The target is 30S ribosomal protein S6--L-glutamate ligase from Nitrospirota.

Target sequence: MTKKVAVLVRDRQHEALRMAVGLTLADNSVSVFVMDTRLASDKNIEMSVETLGDMNAKIYSNNPENKFTQMATEEIAQALTEYDIVIPY

Starting nanobody, numbered sequentially along the chain: EVQLVESGGGLVQPGGSLRLSCAASGFTLSENFTSWVRQAPGKGLEWIGRILLRGNTYYNPSLKSLVTISRDNSKNTLYLQMNSLRAEDTATYYCATDIPVKGPGSGVEYWGQGTTVTVSS

Computed backbone of the complex, before any changes:
């Protein structure tokens, strides 16, 4: 069975994105949820986002300041129940 | 090739019901979040709701009582059931999905050509 993994990106953005990249490279189906805060715009964050896009990972956010597919907080909560593994950061 | 084809639109009387279909090809609906969106004449886009990966749904609160989204995975088809239709529900109805692409960015948004619903007495 295919495993679906959700990575929640909150305060520890660099660590969360490195985990998401690693999980994607290990052939997991990964979705990243950037929660509440604006994603930092440093080079490491930008490289991780580009790599996730290159690897066909899905990225969502509940904050319209983030340039990702928008999902409301309540919608994300419902979506997380559909994942096999949820890793909060 | 990713395609989304809406159908089932037409003329309906106020208070009536209508079920729209969105046939998907080139991708699997149950592996992607897919939305229904509408555009009334001369107006902007209005998001209706989204079906999630395993079938949970989330709706625009202003439309929640009028619509139900469902999916038939064996037919790779999404449905929008609309009830108690009003003249203000006259619009072109689209299904849309984001699909990841290689390179920078979060994906490419794909849309159907839409199906037109007219609610008129």
């Amino acid at each position: 069975m295919t495993k679906k993994v959700a990575v929640l990106v909150r305060d520890r953005q660099h660590e969360a994105l490195r985990m998401a990249v690693g999980l994607t490279l290990a052939d997991n189906s990964v979705s990243v949820f950037v929660m509440d805060t604006r994603l930092a715009s440093d080079k490491n964050i930008e490289m991780s986002v580009e790599t996730l896009g290159d690897m066909n990972a899905k990225i969502y956010s509940n904050n319209p300041e983030n340039k990702f597919t928008q999902m409301a907080t309540e919608e994300i909560a419902q979506a997380l129940t559909e994942y096999d593994i949820v890793i909060p950061y | 090739e990713v395609q989304l084809v809406e159908s089932g639109g037409g003329l309906v009387q106020p208070g009536g019901s209508l079920r729209l279909s969105c046939a998907a090809s080139g991708f699997t609906l149950s592996e992607n979040f897919t939305s229904w969106v509408r555009q009334a004449p001369g107006k902007g886009l209005e998001w209706i709701g989204r079906i999630l990966l395993r079938g949970n749904t989330y709706y625009n609160p202003s439309l929640k009582s009028l619509v139900t989204i469902s999916r038939d995975n064996s037919k790779n088809t999404l449905y929008l059931q609309m009830n108690s239709l009003r003249a203000e529900d006259t619009a072109t109805y689209y299904c849309a999905t984001d699909i990841p692409v290689k390179g920078p960015g979060s994906g490419v948004e794909y849309w159907g050509q839409g199906t037109t619903v007219t609610v008129s007495s």

All structures and outcomes described here are computed predictions, unverified by experiment.

## Step 1: CDR3 position 104

The swap modeled here is P to I at position 104, and it appears to enhance binding. Neither residue holds a steady contact with the target. Nearby, however, binder S106 now rests against target I59, and binder G107 gains a backbone-to-backbone hydrogen bond with target T69, while binder R54 loses its bond to the target E82 backbone. Removing proline may let the loop settle differently. I104 enters the working design.

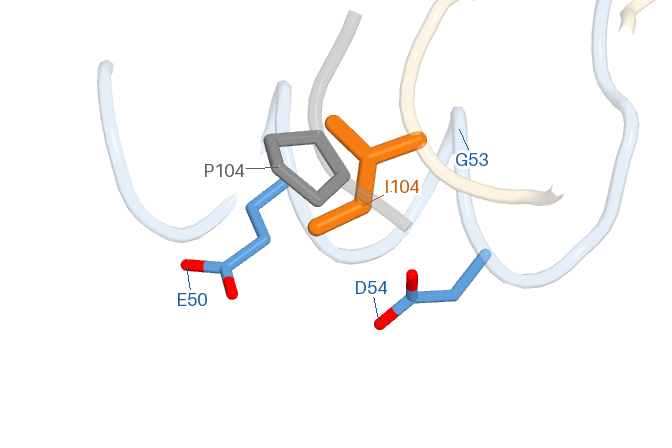
P to I at position 104, with the old side chain gray, the new one orange, and target E50, G53 and D54 blue. Dashes in these pictures mark polar contacts in a single prediction; the text follows the consensus of the predictions, so the two can differ.

## Step 2: CDR2 position 53

With L to S at position 53, the binder is predicted to bind far more weakly than the working design. Leucine lies against target E82 and hydrogen-bonds to it through the backbone, whereas the serine variant cannot be placed reliably. Serine has the same backbone groups, so lost side-chain packing is the likelier cause. L53 stays.

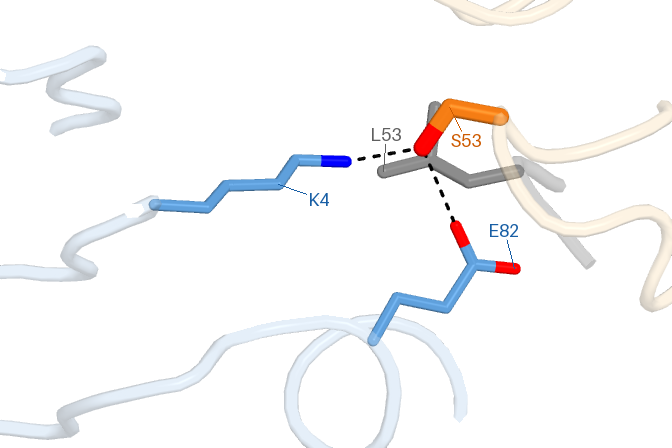
L to S at position 53, beside target K4 and E82.

## Step 3: CDR2 position 58

Taken alone, Y to R at position 58 may well bind far less tightly, according to the model. Tyrosine covers target A72, E74 and E75. Arginine might seem suited to the two glutamates, yet no dependable binding mode emerges, suggesting that charge cannot replace the ring's packing. The swap is dropped.

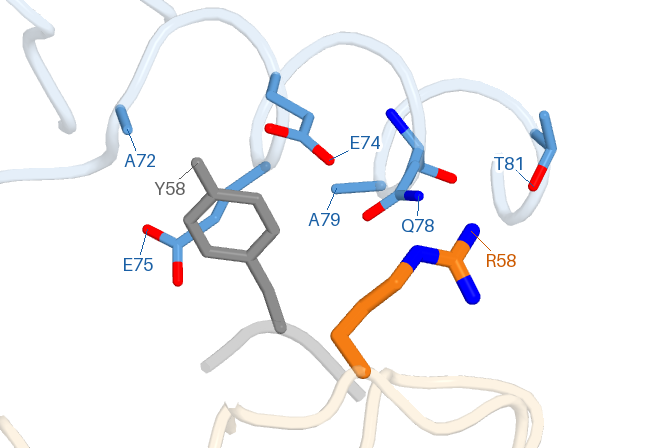
Y to R at position 58, near target A72, E74, E75 and Q78.

## Step 4: CDR3 position 107

Modeled next is G to E at position 107, which appears to impair binding. Glycine hydrogen-bonds through its backbone to target T69, while glutamate only grazes target I59, F68 and T69. Binder S106 also leaves target I59, although CDR2 gains contacts with target E82. A side chain here probably hinders the close approach of the two backbones, and G107 is kept.

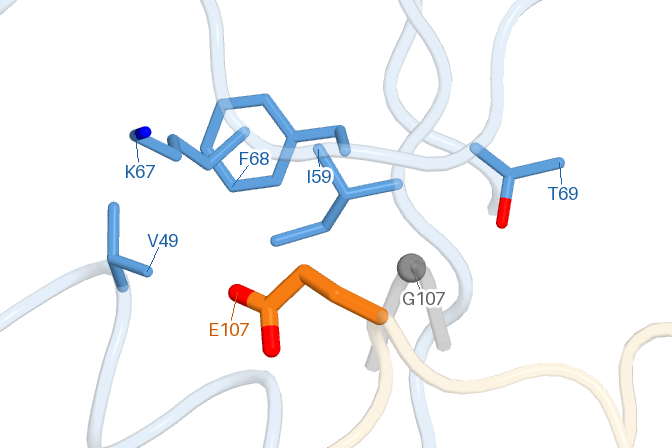
G to E at position 107, near target I59, F68 and T69.

## Step 5: CDR2 position 54

This step evaluates R to H at position 54, and predicted binding is weaker than for the working design. Arginine lies along target E82 and makes a backbone hydrogen bond to it. With histidine the placement is uncertain, perhaps because a rigid ring follows this surface less well than a flexible chain. R54 remains.

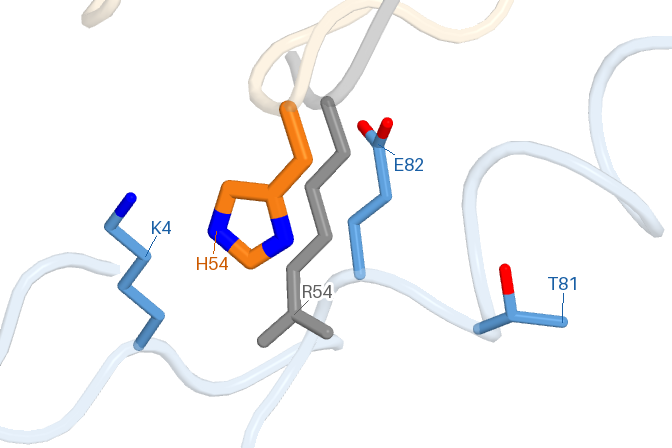
R to H at position 54, with target K4, T81 and E82.

## Step 6: CDR3 position 100

On its own, P to V at position 100 may well tighten binding, the model suggests. Valine keeps proline's contacts with target N56 and K58 and also reaches G53, in a target helix. Binder L52 and R54 gain contacts with target E82, while binder Y58 loses target A72. The small branched side chain seems to fit this patch better, and V100 joins the working design.

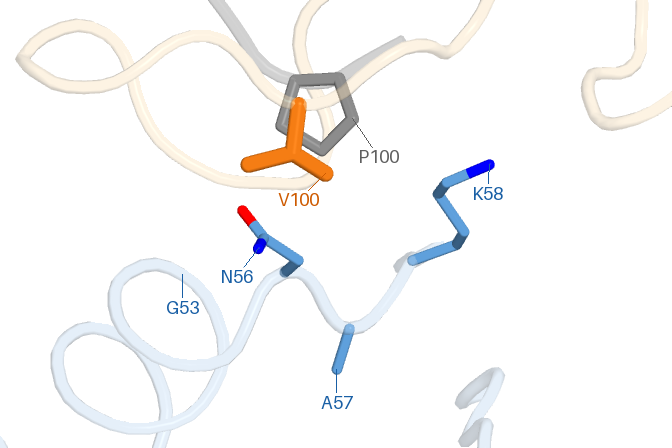
P to V at position 100, with target G53, N56, A57 and K58.

## Step 7: CDR3 position 99

Here the modeled swap is I to E at position 99, and it appears to impair binding severely. Isoleucine only brushes target K58. Glutamate could in principle pair with that lysine, but the variant finds no convincing position on the target. So faint a contact does not explain the loss. I99 stays.

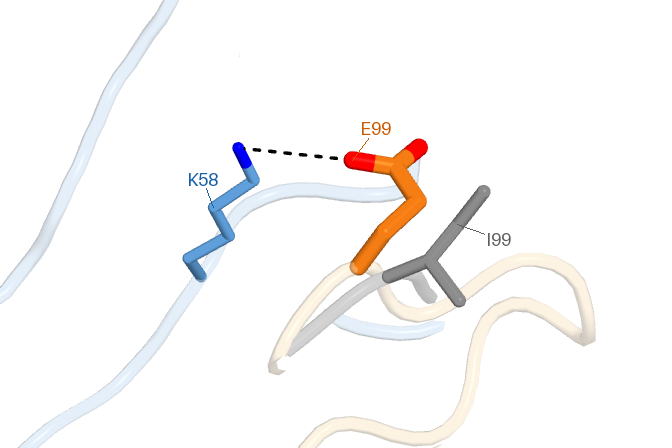
I to E at position 99, beside target K58.

## Step 8: CDR2 position 52

The binder carrying L to R at position 52 is expected to bind much more weakly. Leucine sits on the target helix at Q78, A79 and E82, and arginine leaves the complex poorly defined. Despite the nearby acid, the surface around target A79 probably prefers nonpolar cover to a buried charge. The swap is set aside.

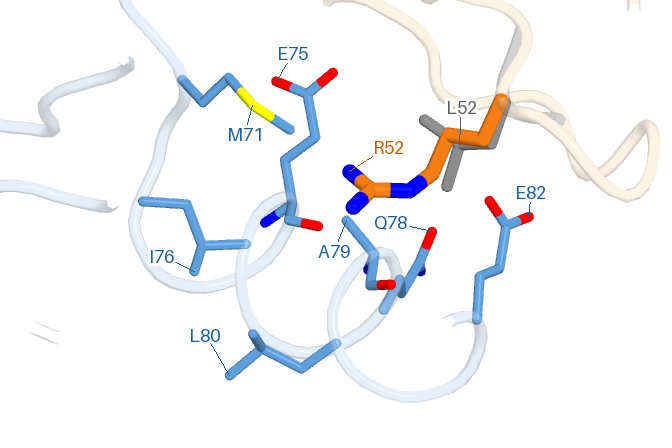
L to R at position 52, overlaid on the earlier design's pose, with target E75, Q78, A79 and E82.

## Step 9: CDR2 position 58

By itself, Y to K at position 58 is predicted to loosen binding greatly. Tyrosine rests on target E74 and E75, but the lysine variant has no reliable placement. As with arginine, a flexible positive chain seems a poor substitute for the ring, so Y58 remains.

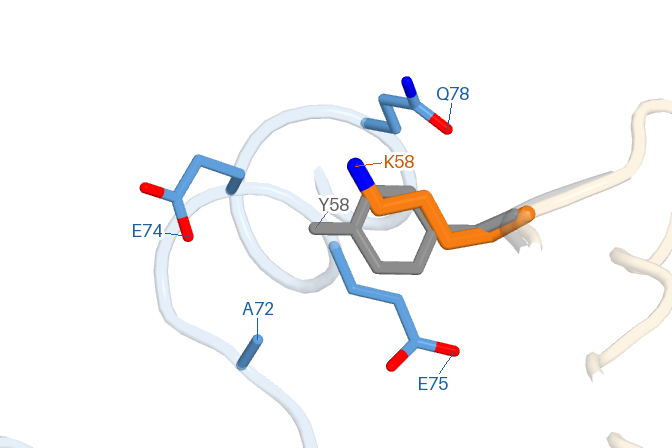
Y to K at position 58, overlaid on the earlier design's pose, with target A72, E74, E75 and Q78.

## Step 10: CDR2 position 57

What is modeled in this case is T to Y at position 57, and it appears to weaken binding sharply. Threonine makes only glancing contact with target Q78, and the tyrosine variant cannot be positioned with confidence. The larger residue might disturb CDR2, though the contacts do not establish this. T57 is kept.

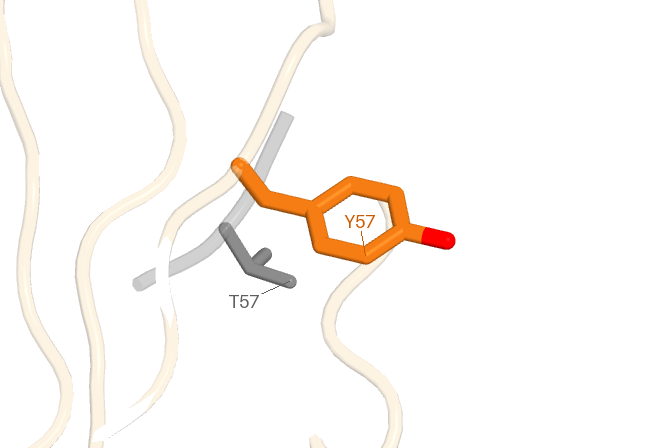
T to Y at position 57, with no target residue close enough to draw.

## Step 11: CDR2 position 58

Evaluating Y to A at position 58 gives much weaker predicted binding. Alanine removes the ring that lies over target E74 and E75, and no clear binding mode remains. Since small, neutral alanine fares badly alongside arginine and lysine, losing tyrosine itself is the likely common cause. The working design is unchanged.

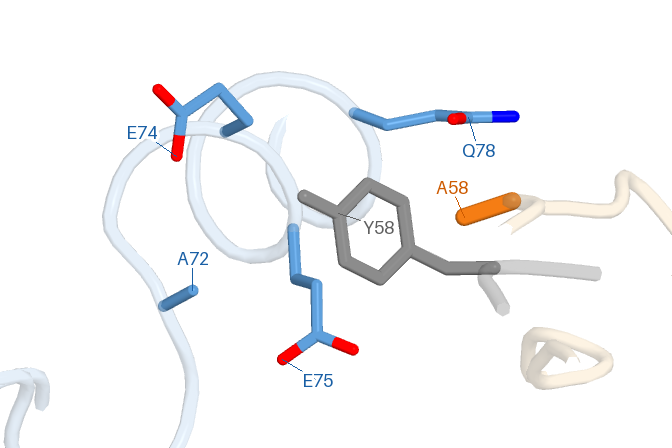
Y to A at position 58, with target A72, E74, E75 and Q78.

## Step 12: CDR2 position 54

Taken alone, R to Q at position 54 may well match the working design in predicted affinity. Glutamine keeps the packing and the binder-backbone hydrogen bond with target E82, but loses arginine's bonds to the backbone of target T81 and E82. Those bonds and the positive charge therefore look dispensable. With no gain, R54 stays.

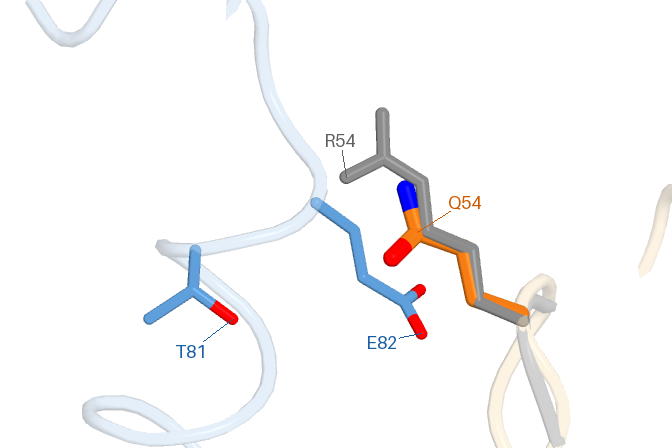
R to Q at position 54, beside target T81 and E82.

## Step 13: CDR3 position 100

When V to I at position 100 is modeled, it appears to impair binding. Both residues touch target N56 and K58, but isoleucine trades target G53 for A57. Proline also missed that glycine, which suggests that valine's particular fit matters more than added hydrophobic bulk. V100 is retained.

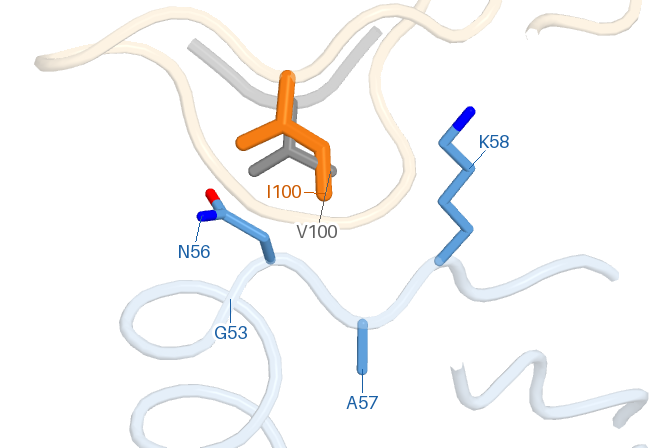
V to I at position 100, with target G53, N56, A57 and K58.

## Step 14: CDR2 position 52

With L to F at position 52, the binder is predicted to bind more strongly. Phenylalanine keeps target Q78, A79 and E82 and extends along the helix to E75. Binder F33 gains contact with target Y83, and binder R50 with target M71. Binder R54 exchanges its bond to the target E82 backbone for a salt bridge with that residue. The broad, uncharged ring plausibly covers the helix face more fully, and F52 enters the working design.

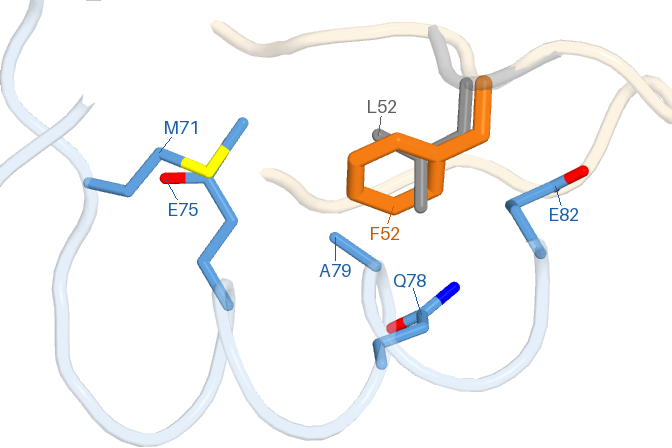
L to F at position 52, with target M71, E75, Q78, A79 and E82.

## Step 15: CDR3 position 105

On its own, G to D at position 105 may well bind far less tightly, by the model's estimate. Neither residue touches the target consistently, so direct contacts offer no explanation. The loop may need glycine's flexibility or tolerate the charge poorly. G105 stays.

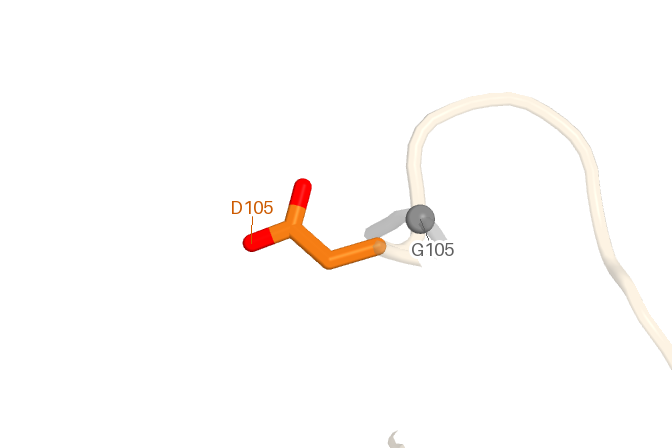
G to D at position 105, with no target residue near enough to show.

## Step 16: CDR3 position 99

The modeled swap is I to A at position 99, and it appears to weaken binding. Isoleucine skims target K58, and alanine skims both K58 and T69, but the binder shifts. Among other changes, its V101 gains target I59 and F68, while its R50 loses packing on target E75 and its L53 and R54 lose contacts with target E82. Together with the glutamate result, this suggests that I99 helps orient the binder. It is kept.

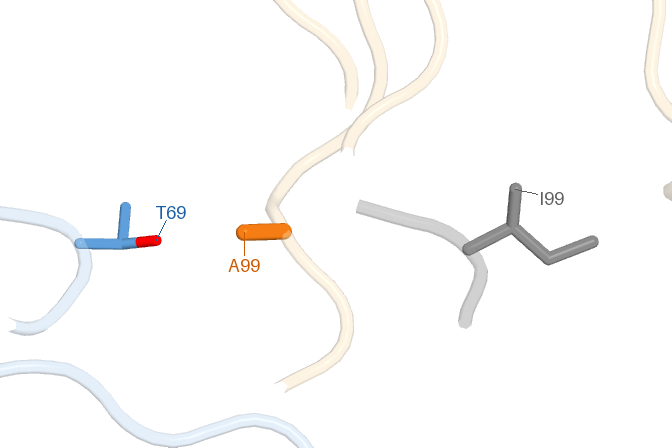
I to A at position 99, with the old binder overlaid on the new pose beside target T69.

## Step 17: CDR2 position 50

This step evaluates R to H at position 50, and computed binding is far weaker. Arginine forms a salt bridge with target E75, lies against target M71 and E75, and hydrogen-bonds to the target Q70 backbone. Histidine yields no trustworthy complex. Being shorter and mostly neutral, it probably cannot supply the same reach or charge. R50 remains.

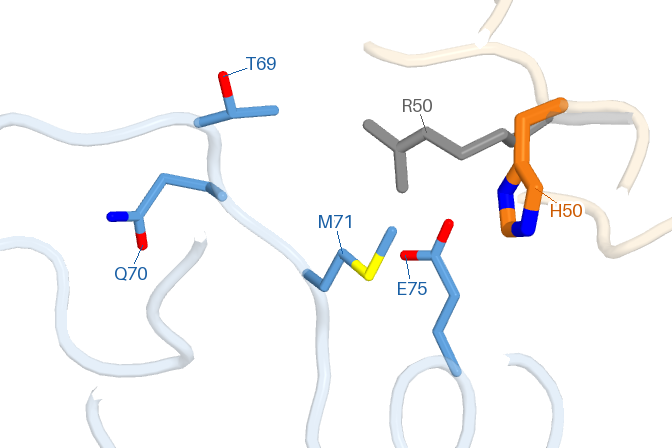
R to H at position 50, overlaid on the earlier design's pose, with target T69, Q70, M71 and E75.

## The resulting design

The best design carries P to I at position 104, P to V at position 100 and L to F at position 52. It is predicted to bind far better than the starting nanobody, with a confidently modeled interface.

Final sequence: EVQLVESGGGLVQPGGSLRLSCAASGFTLSENFTSWVRQAPGKGLEWIGRIFLRGNTYYNPSLKSLVTISRDNSKNTLYLQMNSLRAEDTATYYCATDIVVKGIGSGVEYWGQGTTVTVSS

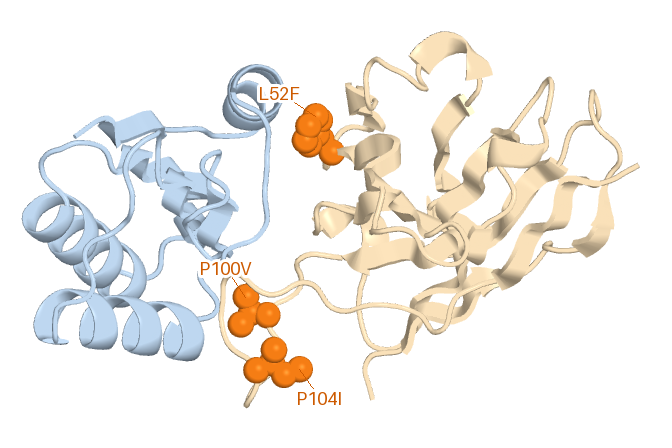
The whole final complex, with the target pale blue, the binder pale orange and the side chains that differ from the start as orange spheres.

The predictions favor a binder whose CDR2 covers the target helix from E74 to E82. That means arginine at 50 to pair with target E75, a broad nonpolar ring at 52, leucine at 53 against target E82, and tyrosine at 58 over target E74 and E75. Binder position 54 accepts a flexible polar chain, either arginine or glutamine. Binder F33 on target Y60, M71 and A79, and binder D98 paired with target K58, also form part of the interface, though neither is varied here.

In CDR3, the predictions favor valine at 100 against target G53, N56 and K58, and glycine at 107 for backbone bonding to target T69. Isoleucines at 99 and 104 and glycine at 105 seem to help indirectly, so little contact does not make a position free to change. The swaps to avoid are positive residues at 52 or 58, however inviting the acidic helix looks, acidic residues at 99, 105 or 107, histidine at 50 or 54, extra bulk at 57 or 100, and small residues at 53, 58 or 99.